# A minibinder against a Myb/SANT-like domain

The surface covered by this 89-residue minibinder is a patch of helices and loops on the Myb/SANT-like domain-containing protein of Antrodiella citrinella. All structures and outcomes here come from computation, with no affinity measured.

Target sequence: MVNTAPSVHIDAFFARHASFNYDPTQPIMQEFRRMTAGWGQKRRQKQMWNLRDAIAEQFNAYYGVDVNSDRAWREICAVLQIYPVPESMTKRKKAVKRLHVNIYDYIEAKRLGEPVKKFKSVGALAGYSYAEEKIFPLAHAKAGGLLKYLLKELSAHTYRSY

Starting binder: DADELYFEVDEFQNAKEEAMQKEEPSLKELIELLKKAIELIKKVLEMLEKNKDGDEEEIENLIAILKALKKQSKNLKKAIKEKKKEEKQ

Co-folded model of the target and the binder:
């Protein structure tokens, strides 16, 4: 248990597909691709949307929705291997802004206790994200202010908006 | 600027997925999205041409983005055709 966390919402997504023998120890997108092999495009797109909703629910279960939660930001810094964890919220947000990390990989790092992959540039992150089909639209953040903030900062700052 | 392109592509993805979530996106929304997708495809192709002697990794990244945009453009064209058919009925 030391390096893993329960992923009830992601597990429930896969469990709704009774004919699929889900392996919760494997990466989410690996299992999604295995499950959806041979599916038509419309069915697969619908279930990709549902998977993203489950990932958003899982994120909110881990961290809550409060963009100002001191505890949540300390934990996020730890998963992102930002050491030492900055003293102030402003410094924590600034440190996260400088990283190039895919949100799917972030969730995997928390869920499975694996190191988070950091990219050397916004271009590398973008190319990886599209090649691996790891795009996470803001619409899935719903009422999750913390997740929405991270998606905006990871997109805006890993892709630069300045 | 490559960073600006990557940001524009991300903003397009957010807009497209939000529109598709609505169940019934308007014809106007679909056409605007297609115009943006075509604009971005052109920008990616221009960036690829400028970087034809450049870093193999950056070229590979741009190609991945291009493939995704072309697929999305095809899906938008199909959605527009279906929406126009529905409005004539």
């Amino acid at each position: 248990m030391v390096n893993t966390a329960p992923s009830v919402h992601i597990d429930a997504f896969f469990a709704r597909h009774a004919s699929f023998n889900y392996d919760p120890t494997q990466p989410i997108m690996q299992e999604f691709r295995r499950m959806t092999a041979g599916w038509g495009q419309k069915r697969r797109q619908k279930q990709m949307w549902n998977l993203r909703d489950a990932i958003a629910e899982q994120f909110n279960a881990y961290y809550g929705v409060d963009v100002n939660s001191d505890r949540a930001w300390r934990e996020i810094c730890a998963v992102l291997q930002i050491y030492p964890v900055p003293e102030s919220m402003t410094k924590r947000k600034k440190a996260v802004k400088r990283l190039h990390v895919n949100i799917y990989d972030y969730i995997e790092a928390k869920r499975l206790g694996e190191p988070v992959k950091k990219f050397k540039s916004v271009g590398a992150l973008a190319g990886y994200s599209y090649a691996e089909e790891k795009i996470f639209p803001l619409a899935h953040a719903k009422a999750g202010g913390l997740l929405k903030y991270l998606l905006k900062e990871l997109s805006a700052h890993t892709y630069r908006s300045y | 600027d490559a960073d600006e392109l990557y940001f524009e592509v991300d903003e397009f993805q957010n807009a497209k997925e939000e529109a598709m979530q609505k169940e019934e996106p308007s014809l106007k929304e679909l056409i605007e999205l297609l115009k943006k997708a075509i604009e971005l495809i052109k920008k990616v192709l221009e960036m690829l041409e400028k970087n034809k002697d450049g870093d193999e990794e950056e070229i590979e990244n741009l190609i991945a983005i291009l493939k995704a945009l072309k697929k999305q453009s095809k899906n938008l064209k199909k959605a527009i055709k279906e929406k126009k058919k529905e409005e004539k009925q």

The binder's first helix runs past the target's Trp49, Arg52, the Ile135–Ala139 stretch and Tyr159. Its third helix lies along target Gly123–Ala131 and reaches Gln41, and both helices meet target Tyr130. Each variant is built on the working design, the best so far, and compared with it.

## 1. Q21K + N61K

Due to Q21K + N61K, the predicted interaction is severely undermined. Binder Gln21 rests on target Trp49, while binder Asn61 lies against Gly123 and Gly127, hydrogen-bonding to the Gly123 backbone. The variant cannot be placed reliably. A long lysine may fit poorly so near the target's main chain, though either mutation could be responsible.

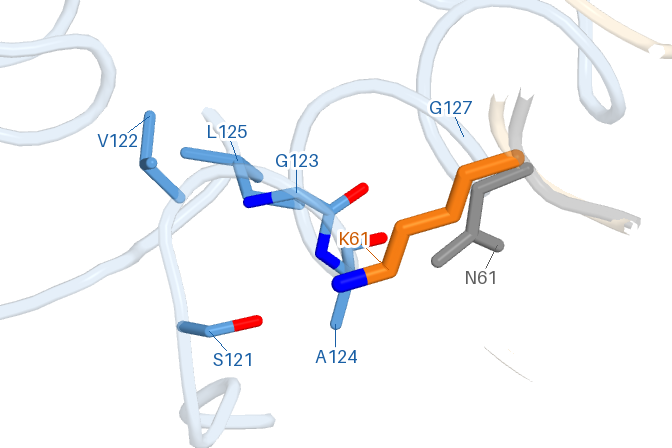
N61K laid onto the earlier pose near target Gly123 and Gly127, with the old side chain gray, the new one orange and target residues blue. Dashes in these pictures mark polar contacts in a single prediction; the discussion ignores those that don't recur across predictions.

## 2. D3Y + A68I

The computed call on D3Y + A68I is strongly unfavorable. Binder Asp3 only grazes target Val122 and Tyr159, and binder Ala68 sits against Tyr130. With both enlarged, no dependable pose emerges, and the contacts do not say why.

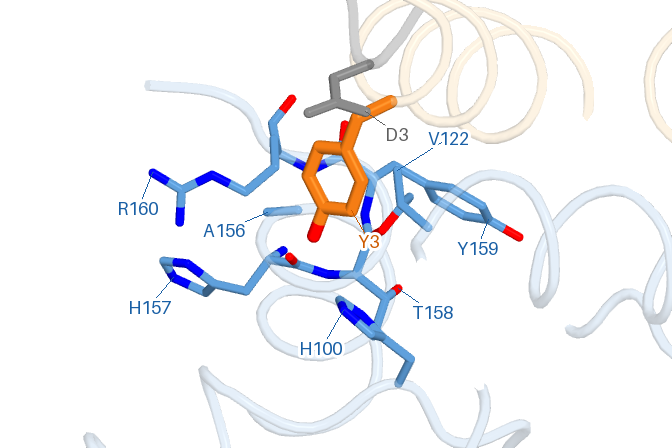
D3Y laid onto the earlier pose near target Val122, Tyr159 and Arg160.

## 3. F7W + E17Y

On this prediction, F7W + E17Y would make binding much weaker. Binder Phe7 merely brushes target Ala156 and Arg160, but binder Glu17 lies against Trp49 and Pro137 and forms a salt bridge with Arg52. Tyrosine cannot supply that charge, which may be why the placement becomes uncertain.

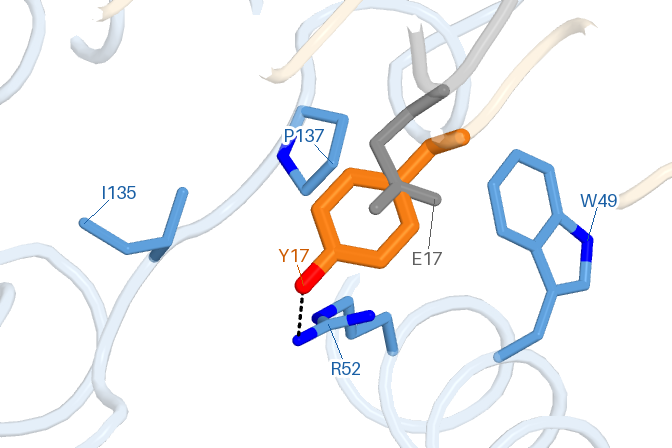
E17Y with target Trp49, Arg52 and Pro137.

## 4. N14V + E17Q

With N14V + E17Q, binding is expected to fall far below that of the working design. Valine lacks the amide through which binder Asn14 hydrogen-bonds to the backbone of target Leu138. Glutamine keeps the shape of Glu17 but not its charge. Either loss could explain why the variant finds no convincing pose.

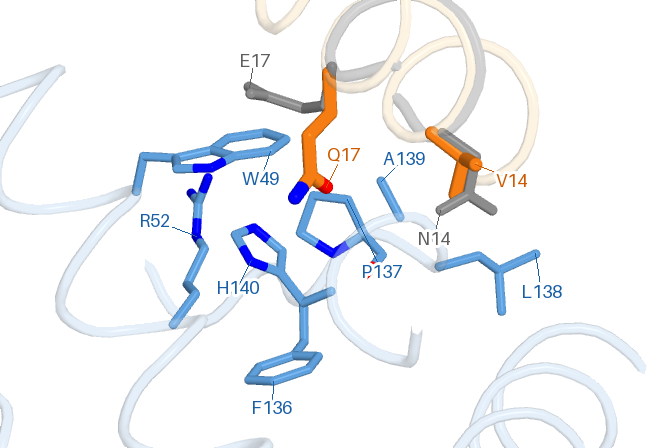
N14V and E17Q laid onto the earlier pose near target Arg52, Pro137 and Leu138.

## 5. V9I + E17R

V9I + E17R badly undermines the modelled interaction. Isoleucine adds only one carbon to binder Val9, which leans on target Tyr130. Arginine is the likelier cause of the unresolved pose, since it puts a positive charge opposite target Arg52.

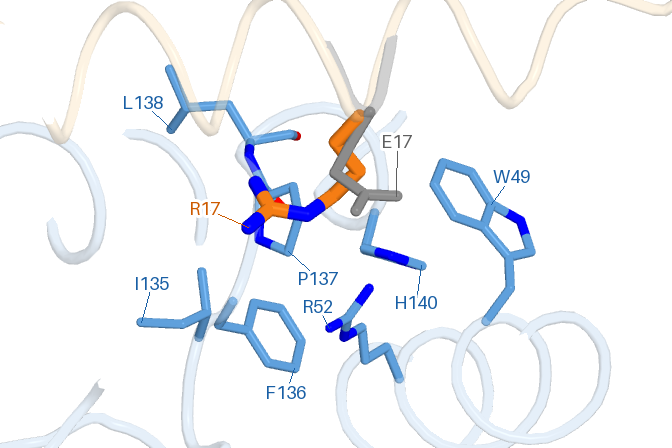
E17R laid onto the earlier pose near target Trp49, Arg52 and Pro137.

## 6. F7L + E18Q

For F7L + E18Q, the predicted effect on binding is unfavorable. The binder loses an aromatic ring at the interface edge and the charge of Glu18, which touches target Ala139. These modest contacts do not readily explain why the pose becomes unreliable.

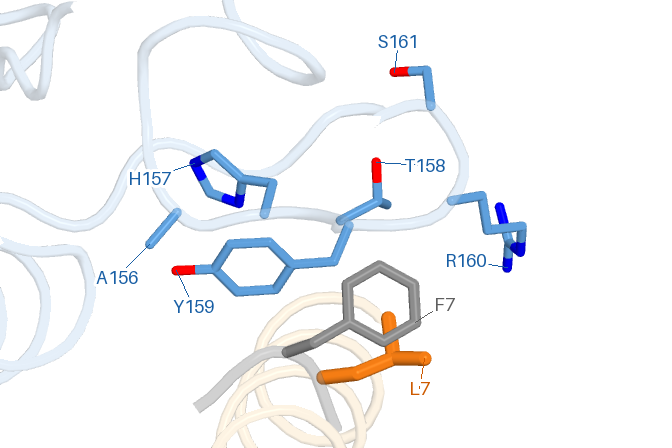
F7L with target Ala156, Tyr159 and Arg160.

## 7. F7I + I65S

F7I + I65S is predicted to make binding far weaker. Binder Ile65 offers a hydrophobic surface to target Tyr130, which a small, polar serine probably cannot match. No trustworthy pose results, although removing the Phe7 ring may also contribute.

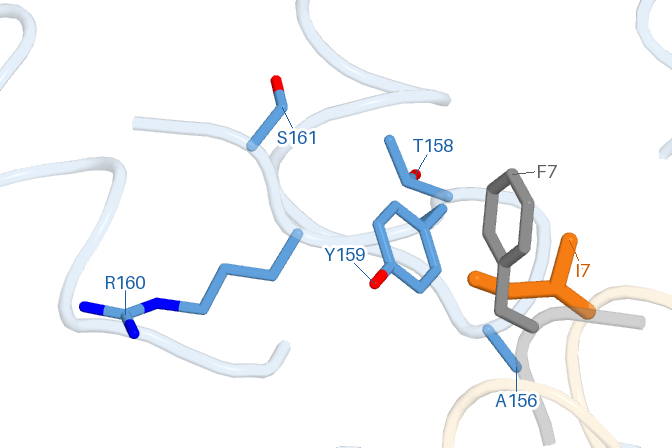
F7I with target Ala156, Tyr159 and Arg160.

## 8. D10S + N75F

With D10S + N75F, binding is expected to increase over the working design. Binder Asp10 lies against target Tyr159, whereas serine only skims Tyr130 and His157. At binder position 75, phenylalanine gives up asparagine's hydrogen bond to target Gln41 but spreads across Gln41 and Gln45. Broader packing or the removal of a confined charge could each help. Both mutations enter the working design.

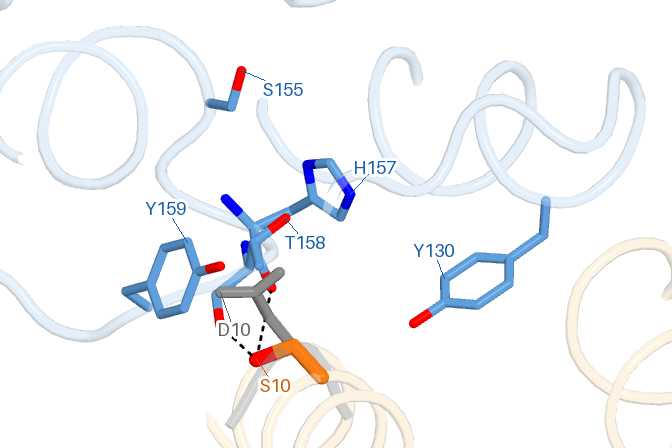
D10S with target Tyr130, His157 and Tyr159.

## 9. N14E + A68Y

Due to N14E + A68Y, the modelled interaction is reinforced. Binder Glu14 retains asparagine's contact with target Pro137 and its hydrogen bond to the Leu138 backbone, and the longer side chain also bonds to Tyr159. Binder Tyr68 stays on target Tyr130 and extends to Ile135. Elsewhere, binder Met20 meets Gln45 and binder Glu18 leaves Ala139. Both new residues plausibly gain from their reach, and both are carried forward.

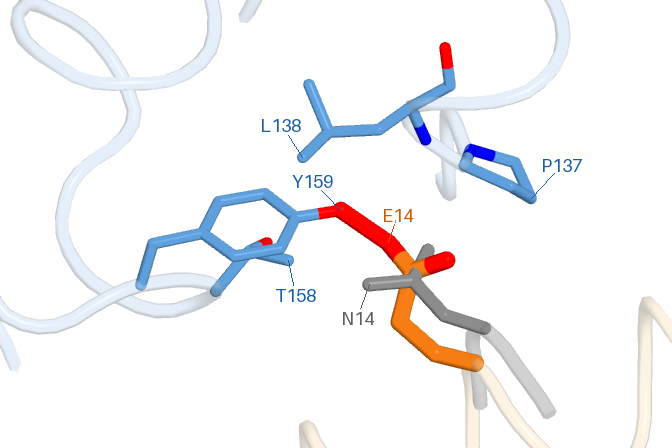
N14E with target Pro137, Leu138 and Tyr159.

## 10. F7H + E17A

The computed verdict on F7H + E17A is unfavorable. Binder Phe7 now rests on target Arg160, as does the histidine replacing it. Alanine keeps Glu17's contact with target Pro137 but forfeits its hydrogen bond to Gln45 and its salt bridge to Arg52. The binder's Glu4 also loses a salt bridge to Arg160, and its Gln21 a hydrogen bond to Trp49. These polar losses probably account for the decline.

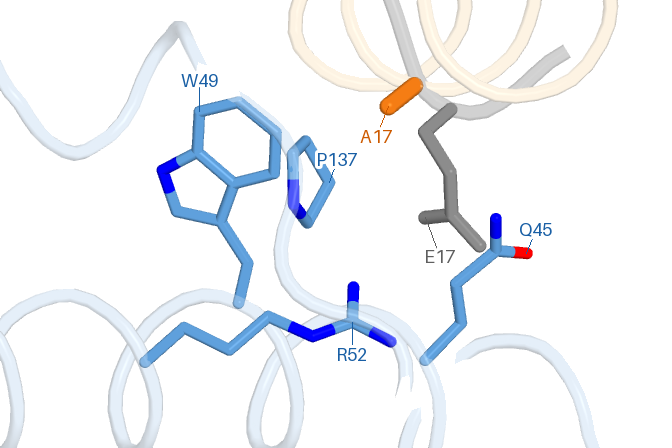
E17A with target Gln45, Arg52 and Pro137.

## 11. E57Y + A64L

On this prediction, E57Y + A64L would weaken binding greatly. Binder Glu57 only grazes target Ala124 in the working design, and tyrosine finds no lasting partner. Leucine extends binder position 64 from target Gly127 to Ala131, but the binder's Ile65 leaves Tyr130 and its Glu4 leaves Arg160. The added bulk may shift the binder, or the lost charge may matter.

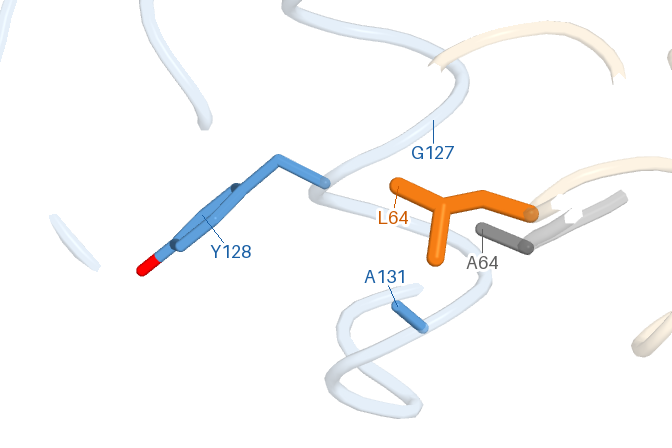
A64L with target Gly127, Tyr128 and Ala131.

## 12. F7L + E17L

With F7L + E17L, expected binding drops well below the working design. The binder's new leucines preserve the packing on target Arg160 and Pro137, respectively. What disappears is Glu17's bonding to Gln45 and Arg52, suggesting that hydrophobic contact is a poor substitute here.

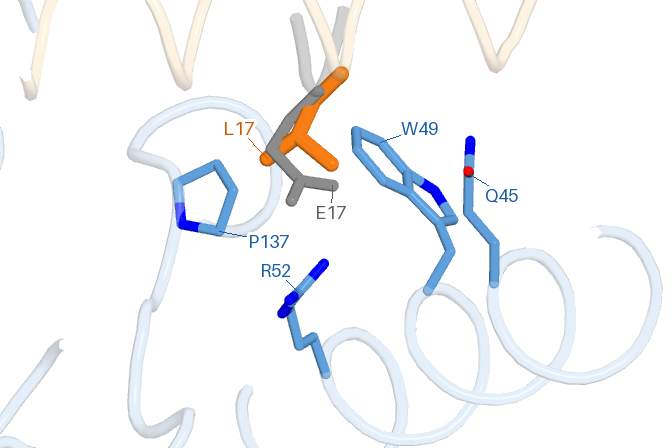
E17L with target Gln45, Arg52 and Pro137.

## 13. E17L + I65V

E17L + I65V sharply undermines the predicted interaction. Binder Val65 still touches target Tyr130, and Leu17 lies against Trp49 and Pro137. Glutamate's polar bonds are gone again, along with the binder's Met20 contact to Gln45 and its Gln21 hydrogen bond to Trp49. A similar result with a different companion mutation points toward E17L.

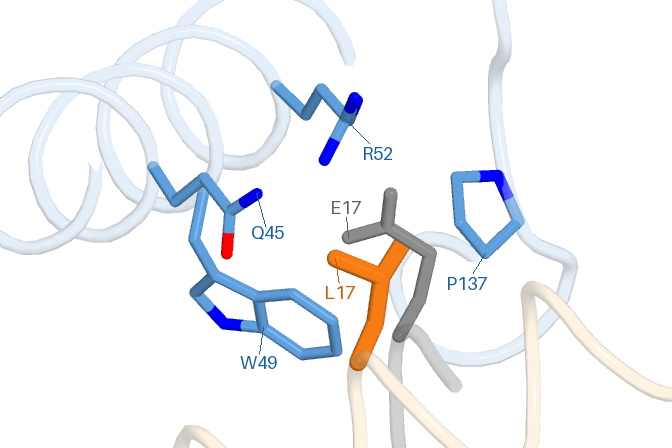
E17L with target Trp49, Arg52 and Pro137.

## 14. Q21N + A64H

For Q21N + A64H, the computed call is favorable. The shorter Asn21 keeps the binder's packing and hydrogen bond with target Trp49, while binder His64 adds Ala131 to alanine's contact with Gly127. The binder's Glu18 regains Ala139 and its Phe75 settles on Gln45, though its Tyr68 leaves Ile135. Leucine at 64 reached the same target residues in variant 11, so coverage alone cannot explain the gain; histidine's flat, polar ring may fit better, or Q21N may be responsible. Both join the working design.

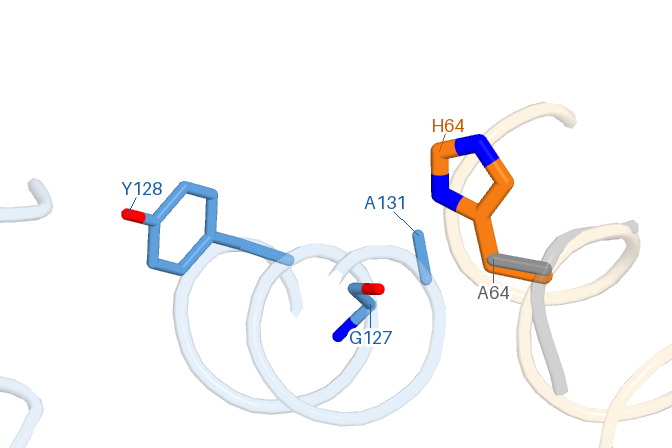
A64H with target Gly127, Tyr128 and Ala131.

## 15. Q13H + E17A

Q13H + E17A is predicted to make binding weaker. Histidine extends binder position 13 from target Ile135 to Pro137, and the binder gains hydrogen bonds at Tyr130 and Ala139. Ala17, however, touches only target Trp49, and binder Met20 leaves Gln45. The additions apparently fail to repay the loss of glutamate's bonds to Gln45 and Arg52.

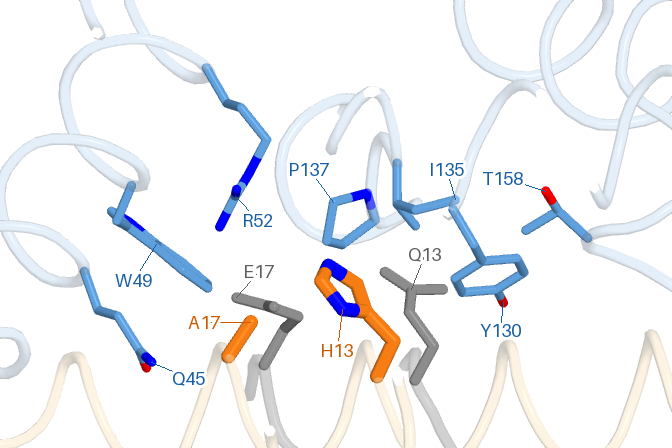
Q13H and E17A with target Gln45, Arg52, Ile135 and Pro137.

## 16. F7H + E17A

When F7H + E17A is made on the current working design, binding is expected to decrease steeply. Binder Phe7 now lies against both target Tyr159 and Arg160, which histidine only brushes. Ala17 touches Trp49 and Pro137 without glutamate's polar bonds, and the binder's Met20 and Ile65 lose Gln45 and Tyr130. The penalty exceeds that in variant 10, perhaps because Phe7 has more packing to lose.

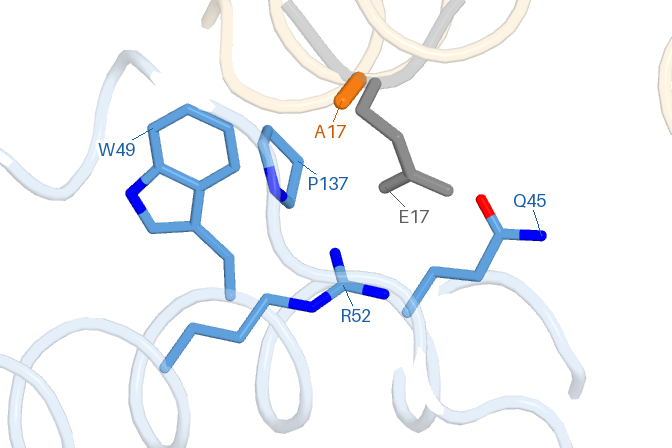
E17A with target Trp49, Arg52 and Pro137.

## 17. E17K + N21R

Due to E17K + N21R, the modelled interaction is heavily undermined. Lysine reverses the binder's charge opposite target Arg52, and arginine replaces the small amide bonded to target Trp49. No reliable pose remains, plausibly because both positive side chains are repelled by Arg52.

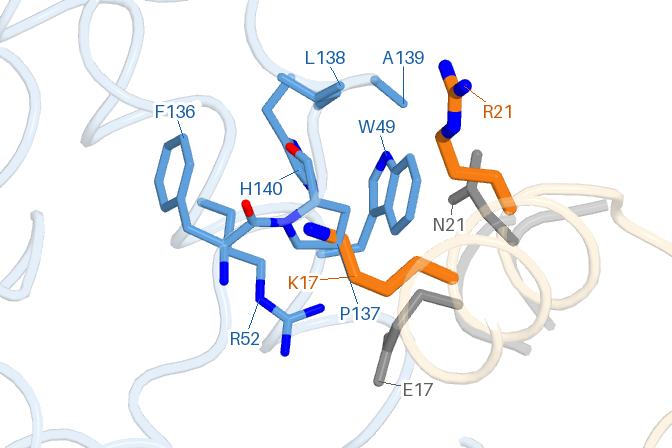
E17K and N21R laid onto the earlier pose near target Trp49, Arg52 and Pro137.

## What the target asks of a binder

The best design is variant 14, carrying D10S + N14E + Q21N + A64H + A68Y + N75F. Its interface is modelled with confidence, and its predicted binding is far better than that of the starting design.

Final binder: DADELYFEVSEFQEAKEEAMNKEEPSLKELIELLKKAIELIKKVLEMLEKNKDGDEEEIENLIHILKYLKKQSKFLKKAIKEKKKEEKQ

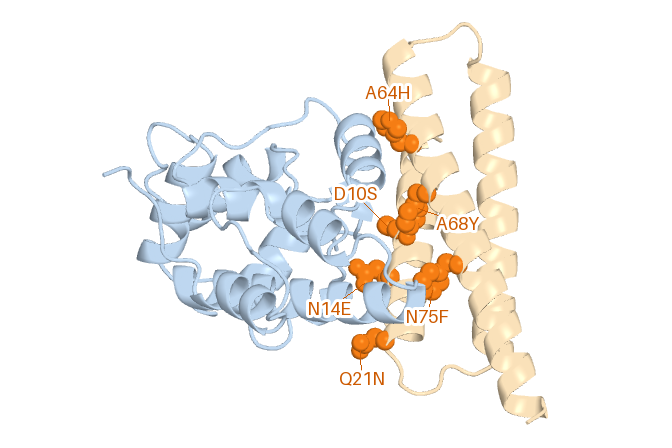
The final complex, with the target pale blue, the binder pale orange and side chains that differ from the start as orange spheres.

The predictions most consistently favor glutamate at binder position 17, paired with target Arg52 and Gln45. Every replacement, whether neutral or positive, fares worse, although each comes with a second mutation. Along the same helix, they favor polar side chains of suitable reach: Ser10 bonding to the backbone of target His157 and Thr158, Glu14 bridging the Leu138 backbone and Tyr159, and Asn21 at Trp49. Binder Phe7, against Tyr159 and Arg160, is also worth keeping, as no variant replacing it improves.

Around target Tyr130, the models favor hydrophobic packing from binder Val9, Ile65 and Tyr68. The third helix also places Glu57 opposite target Lys120, Asn61 at the Gly123 backbone, His64 over Gly127 and Ala131, and Phe75 across Gln41 and Gln45. Because the gains come in pairs, none can be credited to a single mutation.

With the same caveat, the predictions argue against positive side chains at binder positions 17, 21 and 61, against shrinking Ile65, and against trading a polar bond to Arg52 or the Leu138 backbone for an aliphatic side chain.